# An antibody against a PfkB domain protein

Our target is a carbohydrate kinase PfkB domain-containing protein, possibly just one domain of it. Its sequence is: MSQILHSDLPHFVAFGEALTDLIRIGPDRWRSGCGGSPWNVAVAMSSLGQLSAFGGAISRDPFGEEIWRSSQKAHLDMRFIQQLLRPPQLAVVREVDPTRYFFIGQDSADLHFHL

The binder is an antibody Fv with a heavy chain (HC) and a light chain (LC), which starts as: VH: QVQLQQSGPGLVKPSGTLSLTCAVSGAELSDVSLLSWVRQSPGRGLEWIGGIFVNGMTLYSPSLKSRVTMSVDQPKNQFSLHLTSVTAADTAVYYCARHEKGSVYWGQGTLVTVSS VL: DIQLTQSPSSLSVSVGDRVTITCRASQAVHNATAWYQQKPGKAPKLLLYALRILQSGVPSRFSGSGSGTDFTLTISSLQPEDFATYYCQHFGLSVFFGGGTKVEIK

Computed backbone of the complex, before any changes:
Amino acid sequence: MSQILHSDLPHFVAFGEALTDLIRIGPDRWRSGCGGSPWNVAVAMSSLGQLSAFGGAISRDPFGEEIWRSSQKAHLDMRFIQQLLRPPQLAVVREVDPTRYFFIGQDSADLHFHL
Amino acid sequence: QVQLQQSGPGLVKPSGTLSLTCAVSGAELSDVSLLSWVRQSPGRGLEWIGGIFVNGMTLYSPSLKSRVTMSVDQPKNQFSLHLTSVTAADTAVYYCARHEKGSVYWGQGTLVTVSS
Amino acid sequence: DIQLTQSPSSLSVSVGDRVTITCRASQAVHNATAWYQQKPGKAPKLLLYALRILQSGVPSRFSGSGSGTDFTLTISSLQPEDFATYYCQHFGLSVFFGGGTKVEIK
């Protein structure tokens, strides 16, 4: 008896950046979360039932690993993600109302996505 | 088993704000699940209002976006809808929902009537 | 803004009949579609997503197909529990529903 392996190609791919939000939740406490507009769109499409992928580059460190795991949890097609030996892009959110940011990640992985 | 329990007033005065909360049990709010609100009325059928992720990203219906705000209270495992400047046209049964790869978990529905 | 037109608006059918419900979009929808079943007083129930993927627990008599702007729900042999209202959905930058099709057993 032969086994036929099928793979569905994604019907939607969002290209661009994924980043880590670091949100201040107390004087000495921070919470990380996955973000980036293209990545969020890919996840939204998957949640609504589309065969979805994110196309972008992420770092090979705990922050990049979190994006990788969240992408798997969202059931994204992982074949379009590149893992690079480059720093992560961090969006540091000091205040939520109004939201104030600064970014950490000189020459970050997201800038080096190769098509 | 994941369950969604809605709460909030069923009567709202014209020009006021409709406010509903959806409490999720049986699972923590996932950072990759879309949390949404849908309404249904005899004149409009099913209408998607919008959705939100735990990270705060929102996707609002274009026709309602000027009046809609959604929020997530992750410690309480809840998410909420606020619709401002309501009229009789906003009278409907409101449902919360949780989406994860096509799966949809629904709240019980709340009839909200906009009347003096 | 995408409009979804469902047809027919209602059907009167017998157990065992093949039922086809059509949804037409004002723009191409590709596979970003779903079908819901709703019984009175209940929340909608997802049947199919991504054009033809059956939700877990949905009987195989339900199927989906489509091309371009048109997509369909087919019930190959209607059962007594299948009378309900059916809604098509498209999702992209926003989410849109069709007007519904009431399937009545007769």
């Amino acid at each position: 008896m032969s086994q036929i392996l099928h793979s569905d190609l994604p019907h939607f791919v969002a290209f661009g950046e994924a980043l880590t939000d670091l949100i201040r939740i107390g004087p000495d406490r921070w919470r990380s979360g996955c973000g980036g507009s293209p990545w969020n769109v890919a996840v939204a499409m998957s949640s609504l039932g589309q065969l979805s992928a994110f196309g972008g580059a992420i770092s090979r460190d705990p922050f990049g690993e979190e994006i990788w795991r969240s992408s798997q949890k969202a059931h994204l097609d992982m074949r379009f993600i590149q893992q690079l030996l480059r720093p992560p892009q961090l969006a540091v959110v000091r205040e939520v109302d109004p939201t104030r940011y600064f970014f950490i990640g000189q020459d970050s992985a997201d800038l080096h996505f190769h098509l | 088993q994941v369950q969604l329990q809605q709460s909030g007033p069923g009567l709202v005065k014209p020009s006021g704000t409709l406010s509903l909360t959806c409490a999720v049990s049986g699972a923590e709010l996932s950072d990759v699940s879309l949390l949404s609100w849908v309404r249904q009325s005899p004149g409009r059928g099913l209408e998607w209002i919008g959705g939100i992720f735990v990270n705060g990203m929102t996707l609002y219906s274009p026709s309602l976006k000027s009046r809609v705000t959604m929020s997530v209270d992750q410690p309480k495992n809840q998410f909420s809808l606020h619709l401002t400047s309501v009229t009789a046209a906003d009278t409907a049964v409101y449902y919360c929902a949780r989406h994860e790869k096509g799966s949809v978990y629904w709240g019980q529905g709340t009839l909200v009537t906009v009347s003096s | 803004d995408i409009q979804l037109t469902q047809s027919p608006s209602s059907l009167s059918v017998s157990v065992g009949d093949r039922v086809t419900i059509t949804c037409r979009a004002s723009q191409a929808v590709h596979n970003a579609t779903a079908w819901y079943q709703q019984k009175p007083g209940k929340a909608p129930k997802l049947l199919l997503y991504a054009l033809r993927i059956l939700q877990s627990g949905v009987p195989s008599r339900f199927s989906g197909s489509g091309s371009g702007t048109d997509f369909t729900l087919t019930i190959s042999s209607l059962q007594p529990e299948d009378f309900a209202t059916y809604y098509c959905q498209h999702f992209g930058l926003s989410v849109f529903f069709g007007g519904g099709t009431k399937v009545e057993i007769k």

The site centers on the target's helical stretch from S37 to L48. Around it lie helical S70, K73 and A74, strand residue C34, and loop residues H11, G49, Q50 and H75.

Numbering is sequential along each chain, and residues without HC or LC belong to the target. Every structure and outcome here is a computational prediction, untested by experiment. Each design mutates the running best and is compared with it.

## The heavy chain and the helices

We begin with HC F53A in CDR-H2, where the phenylalanine rests against V43 and A44. Predicted binding is far weaker. No reliable pose emerges, probably because alanine is too small to cover this nonpolar patch.

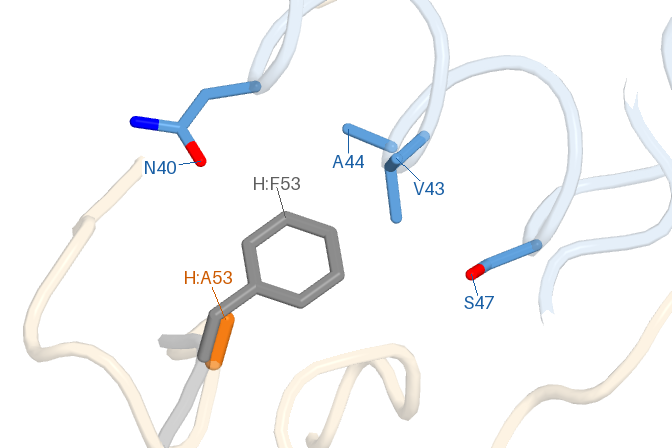
HC F53A beside N40, V43, A44 and S47, with old side chains gray, new ones orange and target residues blue. Only one of the repeated predictions is pictured each time, with dashes for its possible hydrogen bonds; the text follows the consensus of the predictions, so the two can differ.

Next, HC F53I replaces the same ring, together with HC S30E in CDR-H1, where the serine grazes K73. Predicted affinity increases, and this becomes the running best. Isoleucine keeps V43 and A44 and adds N40, while glutamate lies against K73. Either a snug nonpolar fit or complementary charge could be responsible.

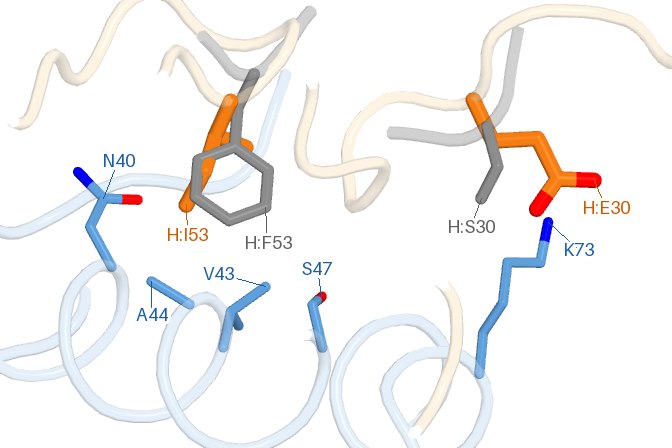
HC F53I and HC S30E beside N40, V43, A44 and K73.

Now we combine HC E30L, HC L34E and LC L93R. The old residues respectively touch K73, cover S47 and L48, and brush V41. Predicted binding is sharply reduced, with no dependable pose. Placing charges beside nonpolar L48 and V41 is a plausible cause.

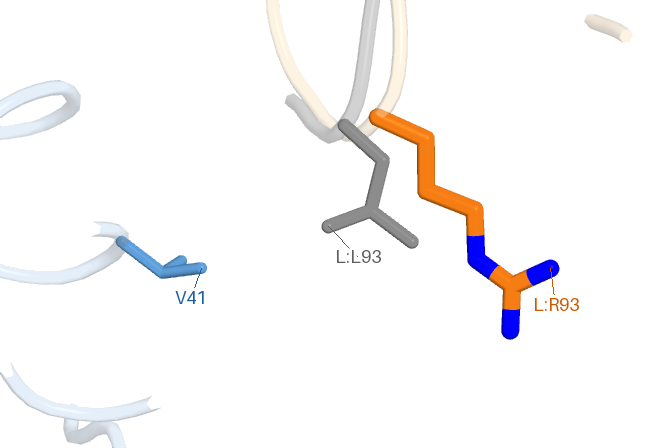
LC L93R near V41, overlaid on the earlier design's pose.

HC V32 nestles among W39, S70, K73 and A74, while LC G92 skims M45. What about HC V32S with LC G92V? The pair is expected to hurt. The serine hydrogen-bonds to S47 through the backbone but loses W39 and S70, and the new valine still only skims M45. Lost packing seems the likelier explanation.

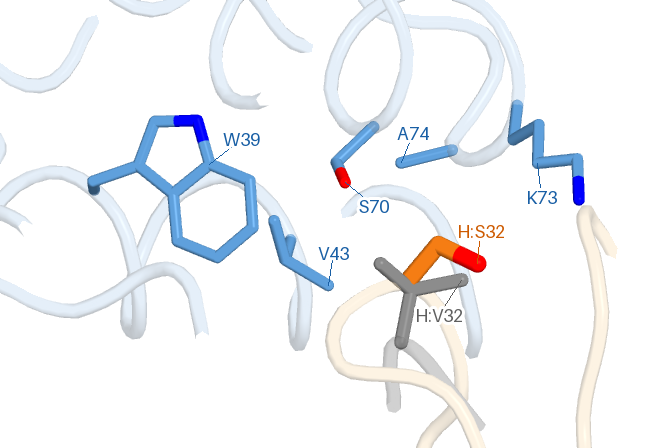
HC V32S beside W39, V43, S70, K73 and A74.

HC V32L enlarges the residue in that niche, alongside HC H99V in CDR-H3, whose histidine covers S47 and L48. Predicted affinity decreases steeply, and the pose becomes uncertain. Leucine may crowd the niche, or valine may fall short of the helix.

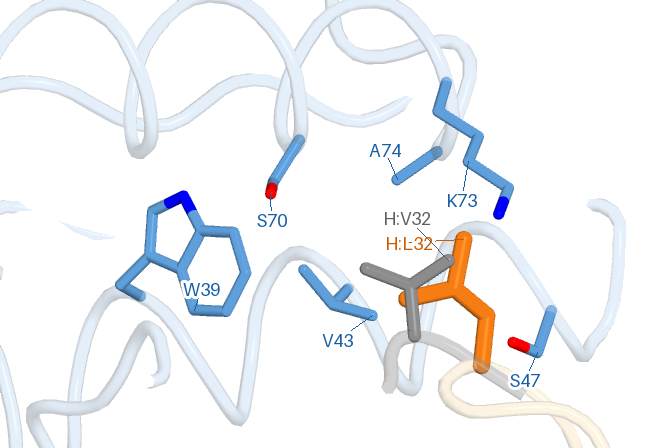
HC V32L beside W39, V43, S70, K73 and A74.

Then come HC L34I and HC K101N. The leucine contacts S47 and L48; the lysine leans on H75 and makes a backbone hydrogen bond with S47. Predicted binding is much weaker, and no convincing complex forms. Isoleucine's branching may fit poorly, or the lysine's reach may be missed.

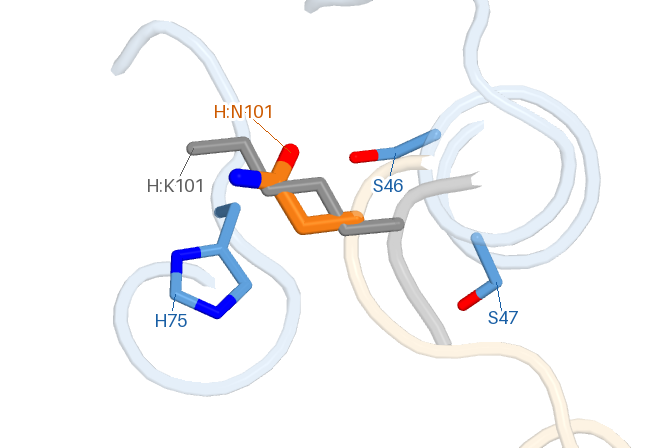
HC K101N beside S46, S47 and H75.

## The loop edge and the central helix

In CDR-L1, LC N31 touches and hydrogen-bonds to H11. With LC N31T alone, predicted binding is improved, so we carry it forward. Threonine keeps H11 and adds a hydrogen bond to Q50, which may explain the gain. Elsewhere, HC E100 picks up a hydrogen bond to H75.

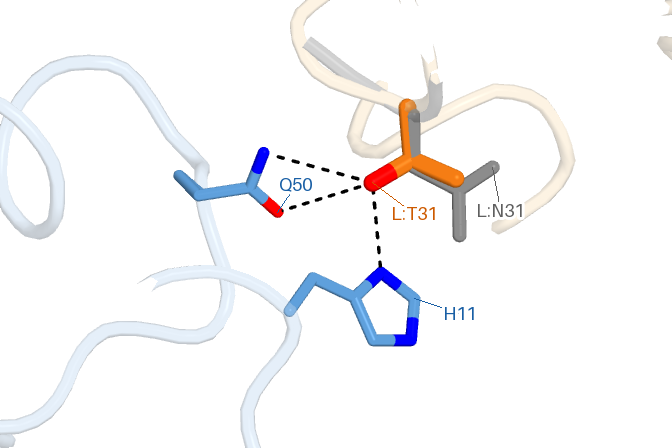
LC N31T beside H11 and Q50.

The next design makes HC E30N, HC L34Y and HC L59F. Here the glutamate only grazes K73, HC L34 covers S47 and L48, and HC L59 brushes L48. Predicted binding is stronger, and all three join the running best. Tyrosine adds A44, phenylalanine settles on V41 and A44, and HC D31 gains a salt bridge to K73. The rings plausibly bury more of the helix, though no single mutation can take the credit.

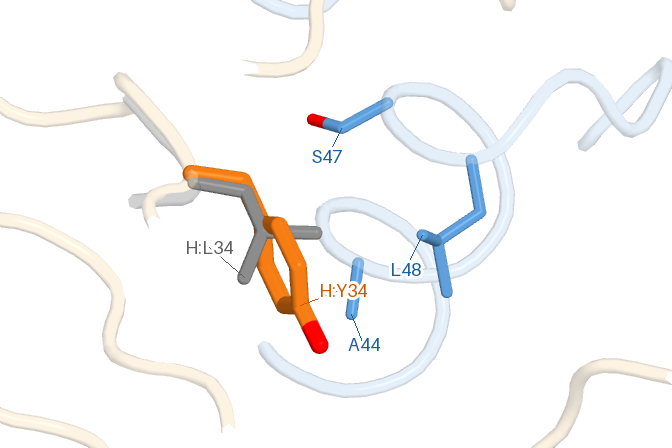
HC L34Y beside A44, S47 and L48.

Consider HC I53L, HC N55Y and LC T31S. The isoleucine touches N40 and V43, the asparagine hydrogen-bonds to N40 and the C34 backbone, and the threonine bonds to H11 and Q50. Predicted affinity decreases. Serine preserves both bonds, but leucine loses V43, and tyrosine turns toward R31, S32 and G33. These new contacts apparently cannot replace the old ones.

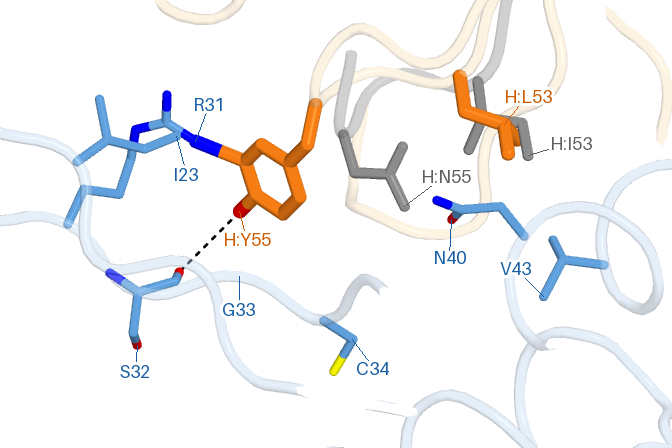
HC N55Y and HC I53L beside R31, S32, G33, C34, N40 and V43.

LC T31K replaces that hydrogen-bonding threonine, while LC G92F enlarges a glycine that barely reaches M45 and L48. Predicted binding is essentially unchanged, so the running best stays. Lysine touches H11 without either hydrogen bond, and phenylalanine finds F12. Gains and losses may cancel.

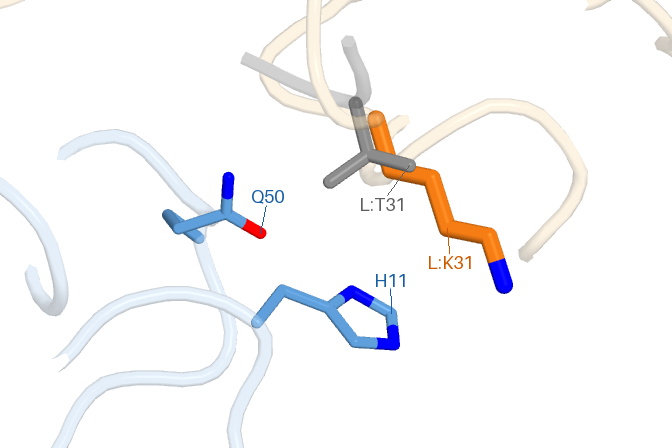
LC T31K beside H11 and Q50.

## Between the helices and along the rim

HC Y34 spans A44, S47 and L48, and HC E100 bonds to H75. We try HC Y34R with HC E100K. This is expected to hurt greatly, and no pose can be trusted. Arginine probably suits the largely nonpolar patch poorly, and the charge reversal may cost the H75 bond.

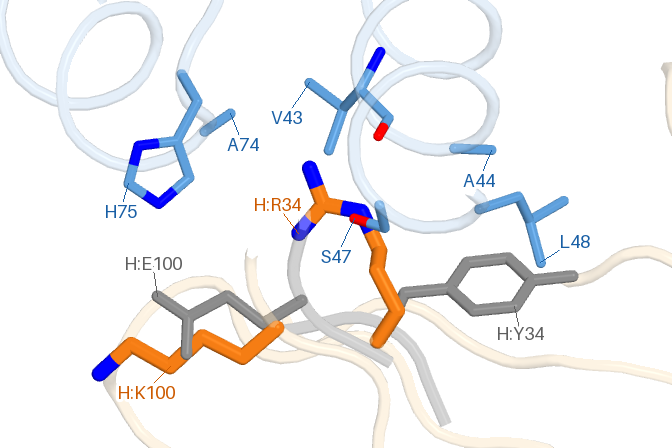
HC Y34R and HC E100K near A44, S47, L48 and H75, overlaid on the earlier design's pose.

HC V32W, HC I53M and LC F91T alter the valine in its niche, the isoleucine on N40 and V43, and a CDR-L3 ring covering M45, L48, G49 and Q50. Predicted binding is greatly reduced. Methionine adds A44, but tryptophan loses W39, threonine gives up M45 and G49, and HC D31 loses its bonds to S70 and K73. An oversized residue in the niche and the missing ring could both contribute.

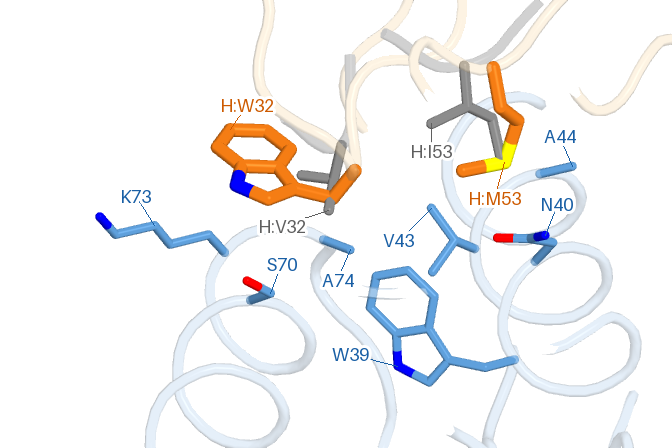
HC V32W and HC I53M beside W39, N40, V43, A44, S70, K73 and A74.

Now take HC N30Y, HC D31N and HC G102S. The asparagine grazes K73, the aspartate bonds to S70 and K73, and the glycine shares a backbone hydrogen bond with S47. Predicted affinity holds about level, and we keep the running best. The S70 bond survives and tyrosine rests on K73, while the salt bridge, the glycine's S47 bond and the HC E100 bond to H75 disappear. Those three seem dispensable here, perhaps offset by new packing.

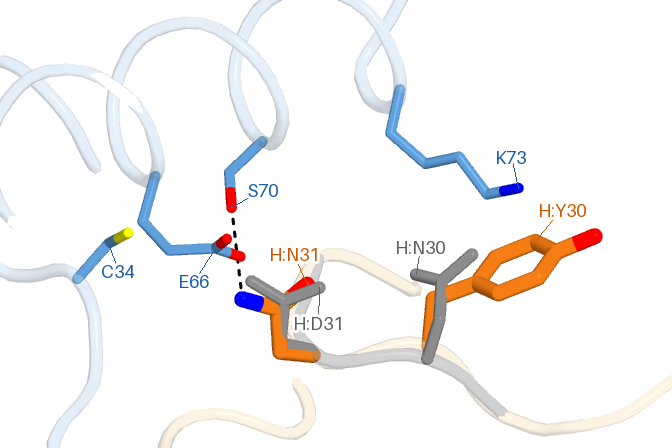
HC D31N and HC N30Y beside C34, E66, S70 and K73.

HC Y34D and HC I53Q replace the residues covering A44, S47 and L48, and N40 and V43, respectively. Predicted binding is far weaker, with no credible pose. Burying a carboxylate and an amide against this mostly nonpolar face is probably costly.

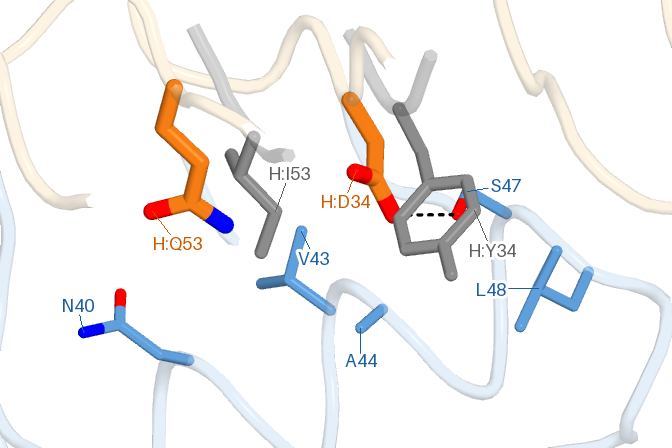
HC Y34D and HC I53Q beside N40, V43, A44, S47 and L48.

HC I53F and LC T31N restore two starting residues, replacing the isoleucine on N40 and V43 and the threonine bonded to H11 and Q50. Predicted binding is about the same, and neither is kept. Phenylalanine adds A44, while the Q50 bond and the K73 salt bridge go. Either nonpolar side chain appears able to serve at HC 53.

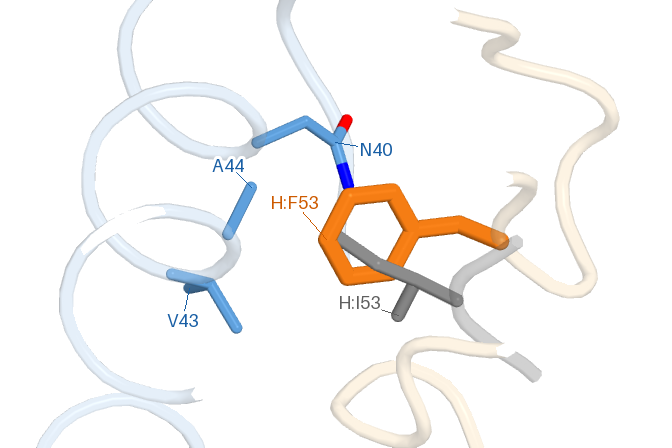
HC I53F beside N40, V43 and A44.

HC V32N, on its own, changes the valine among W39, S70, K73 and A74. Predicted affinity decreases dramatically. Asparagine bonds to the S70 backbone but packs only against A74, and neighboring HC D31 loses both its bonds. A hydrogen bond seems a poor substitute for filling this niche.

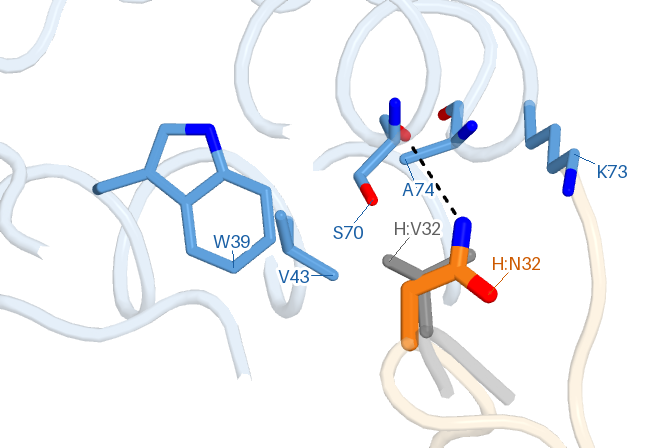
HC V32N beside W39, V43, S70, K73 and A74.

LC T31N, also alone, replaces the threonine linking H11 and Q50. Predicted binding is effectively unchanged, and threonine stays. Asparagine keeps H11 and loses Q50. Threonine's earlier advantage may depend on the surrounding residues; the contacts do not explain the difference.

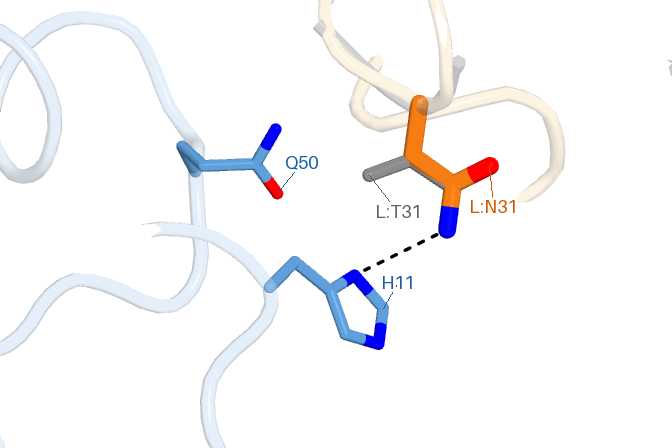
LC T31N beside H11 and Q50.

## The whole interface

The overall best carries HC S30N, HC L34Y, HC F53I, HC L59F and LC N31T. It has a confidently modelled interface and far stronger predicted binding than the start. Its sequence is: VH: QVQLQQSGPGLVKPSGTLSLTCAVSGAELNDVSYLSWVRQSPGRGLEWIGGIIVNGMTFYSPSLKSRVTMSVDQPKNQFSLHLTSVTAADTAVYYCARHEKGSVYWGQGTLVTVSS VL: DIQLTQSPSSLSVSVGDRVTITCRASQAVHTATAWYQQKPGKAPKLLLYALRILQSGVPSRFSGSGSGTDFTLTISSLQPEDFATYYCQHFGLSVFFGGGTKVEIK

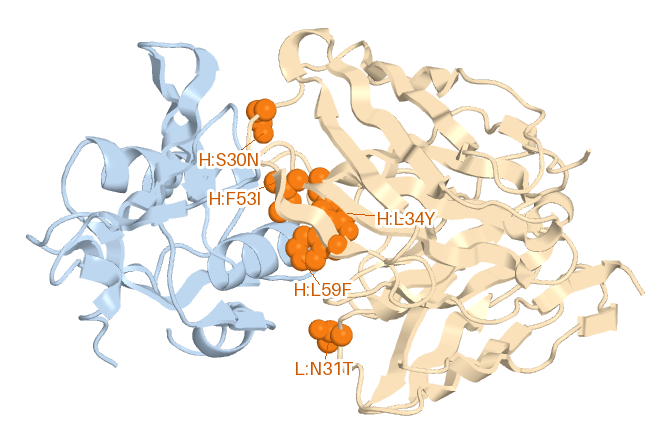
The final complex, with the target pale blue, the binder pale orange and side chains that differ from the start as orange spheres.

The predictions favor nonpolar coverage of the central helix: isoleucine or phenylalanine at HC 53 over V43, tyrosine at HC 34 over A44 and L48, and phenylalanine at HC 59 over V41. They favor compact valine at HC 32, between W39 and A74, since every replacement appears in a design predicted to bind less well.

With less direct evidence, they support keeping the LC F91 ring over M45 and L48, HC H99 and HC K101 near S47 and H75, and HC N55 bonded to C34 and N40. The rim looks more tolerant, particularly at HC 30, HC 31 and LC 31. What the predictions disfavor is alanine at HC 53, charge at HC 34, and polar or larger side chains at HC 32.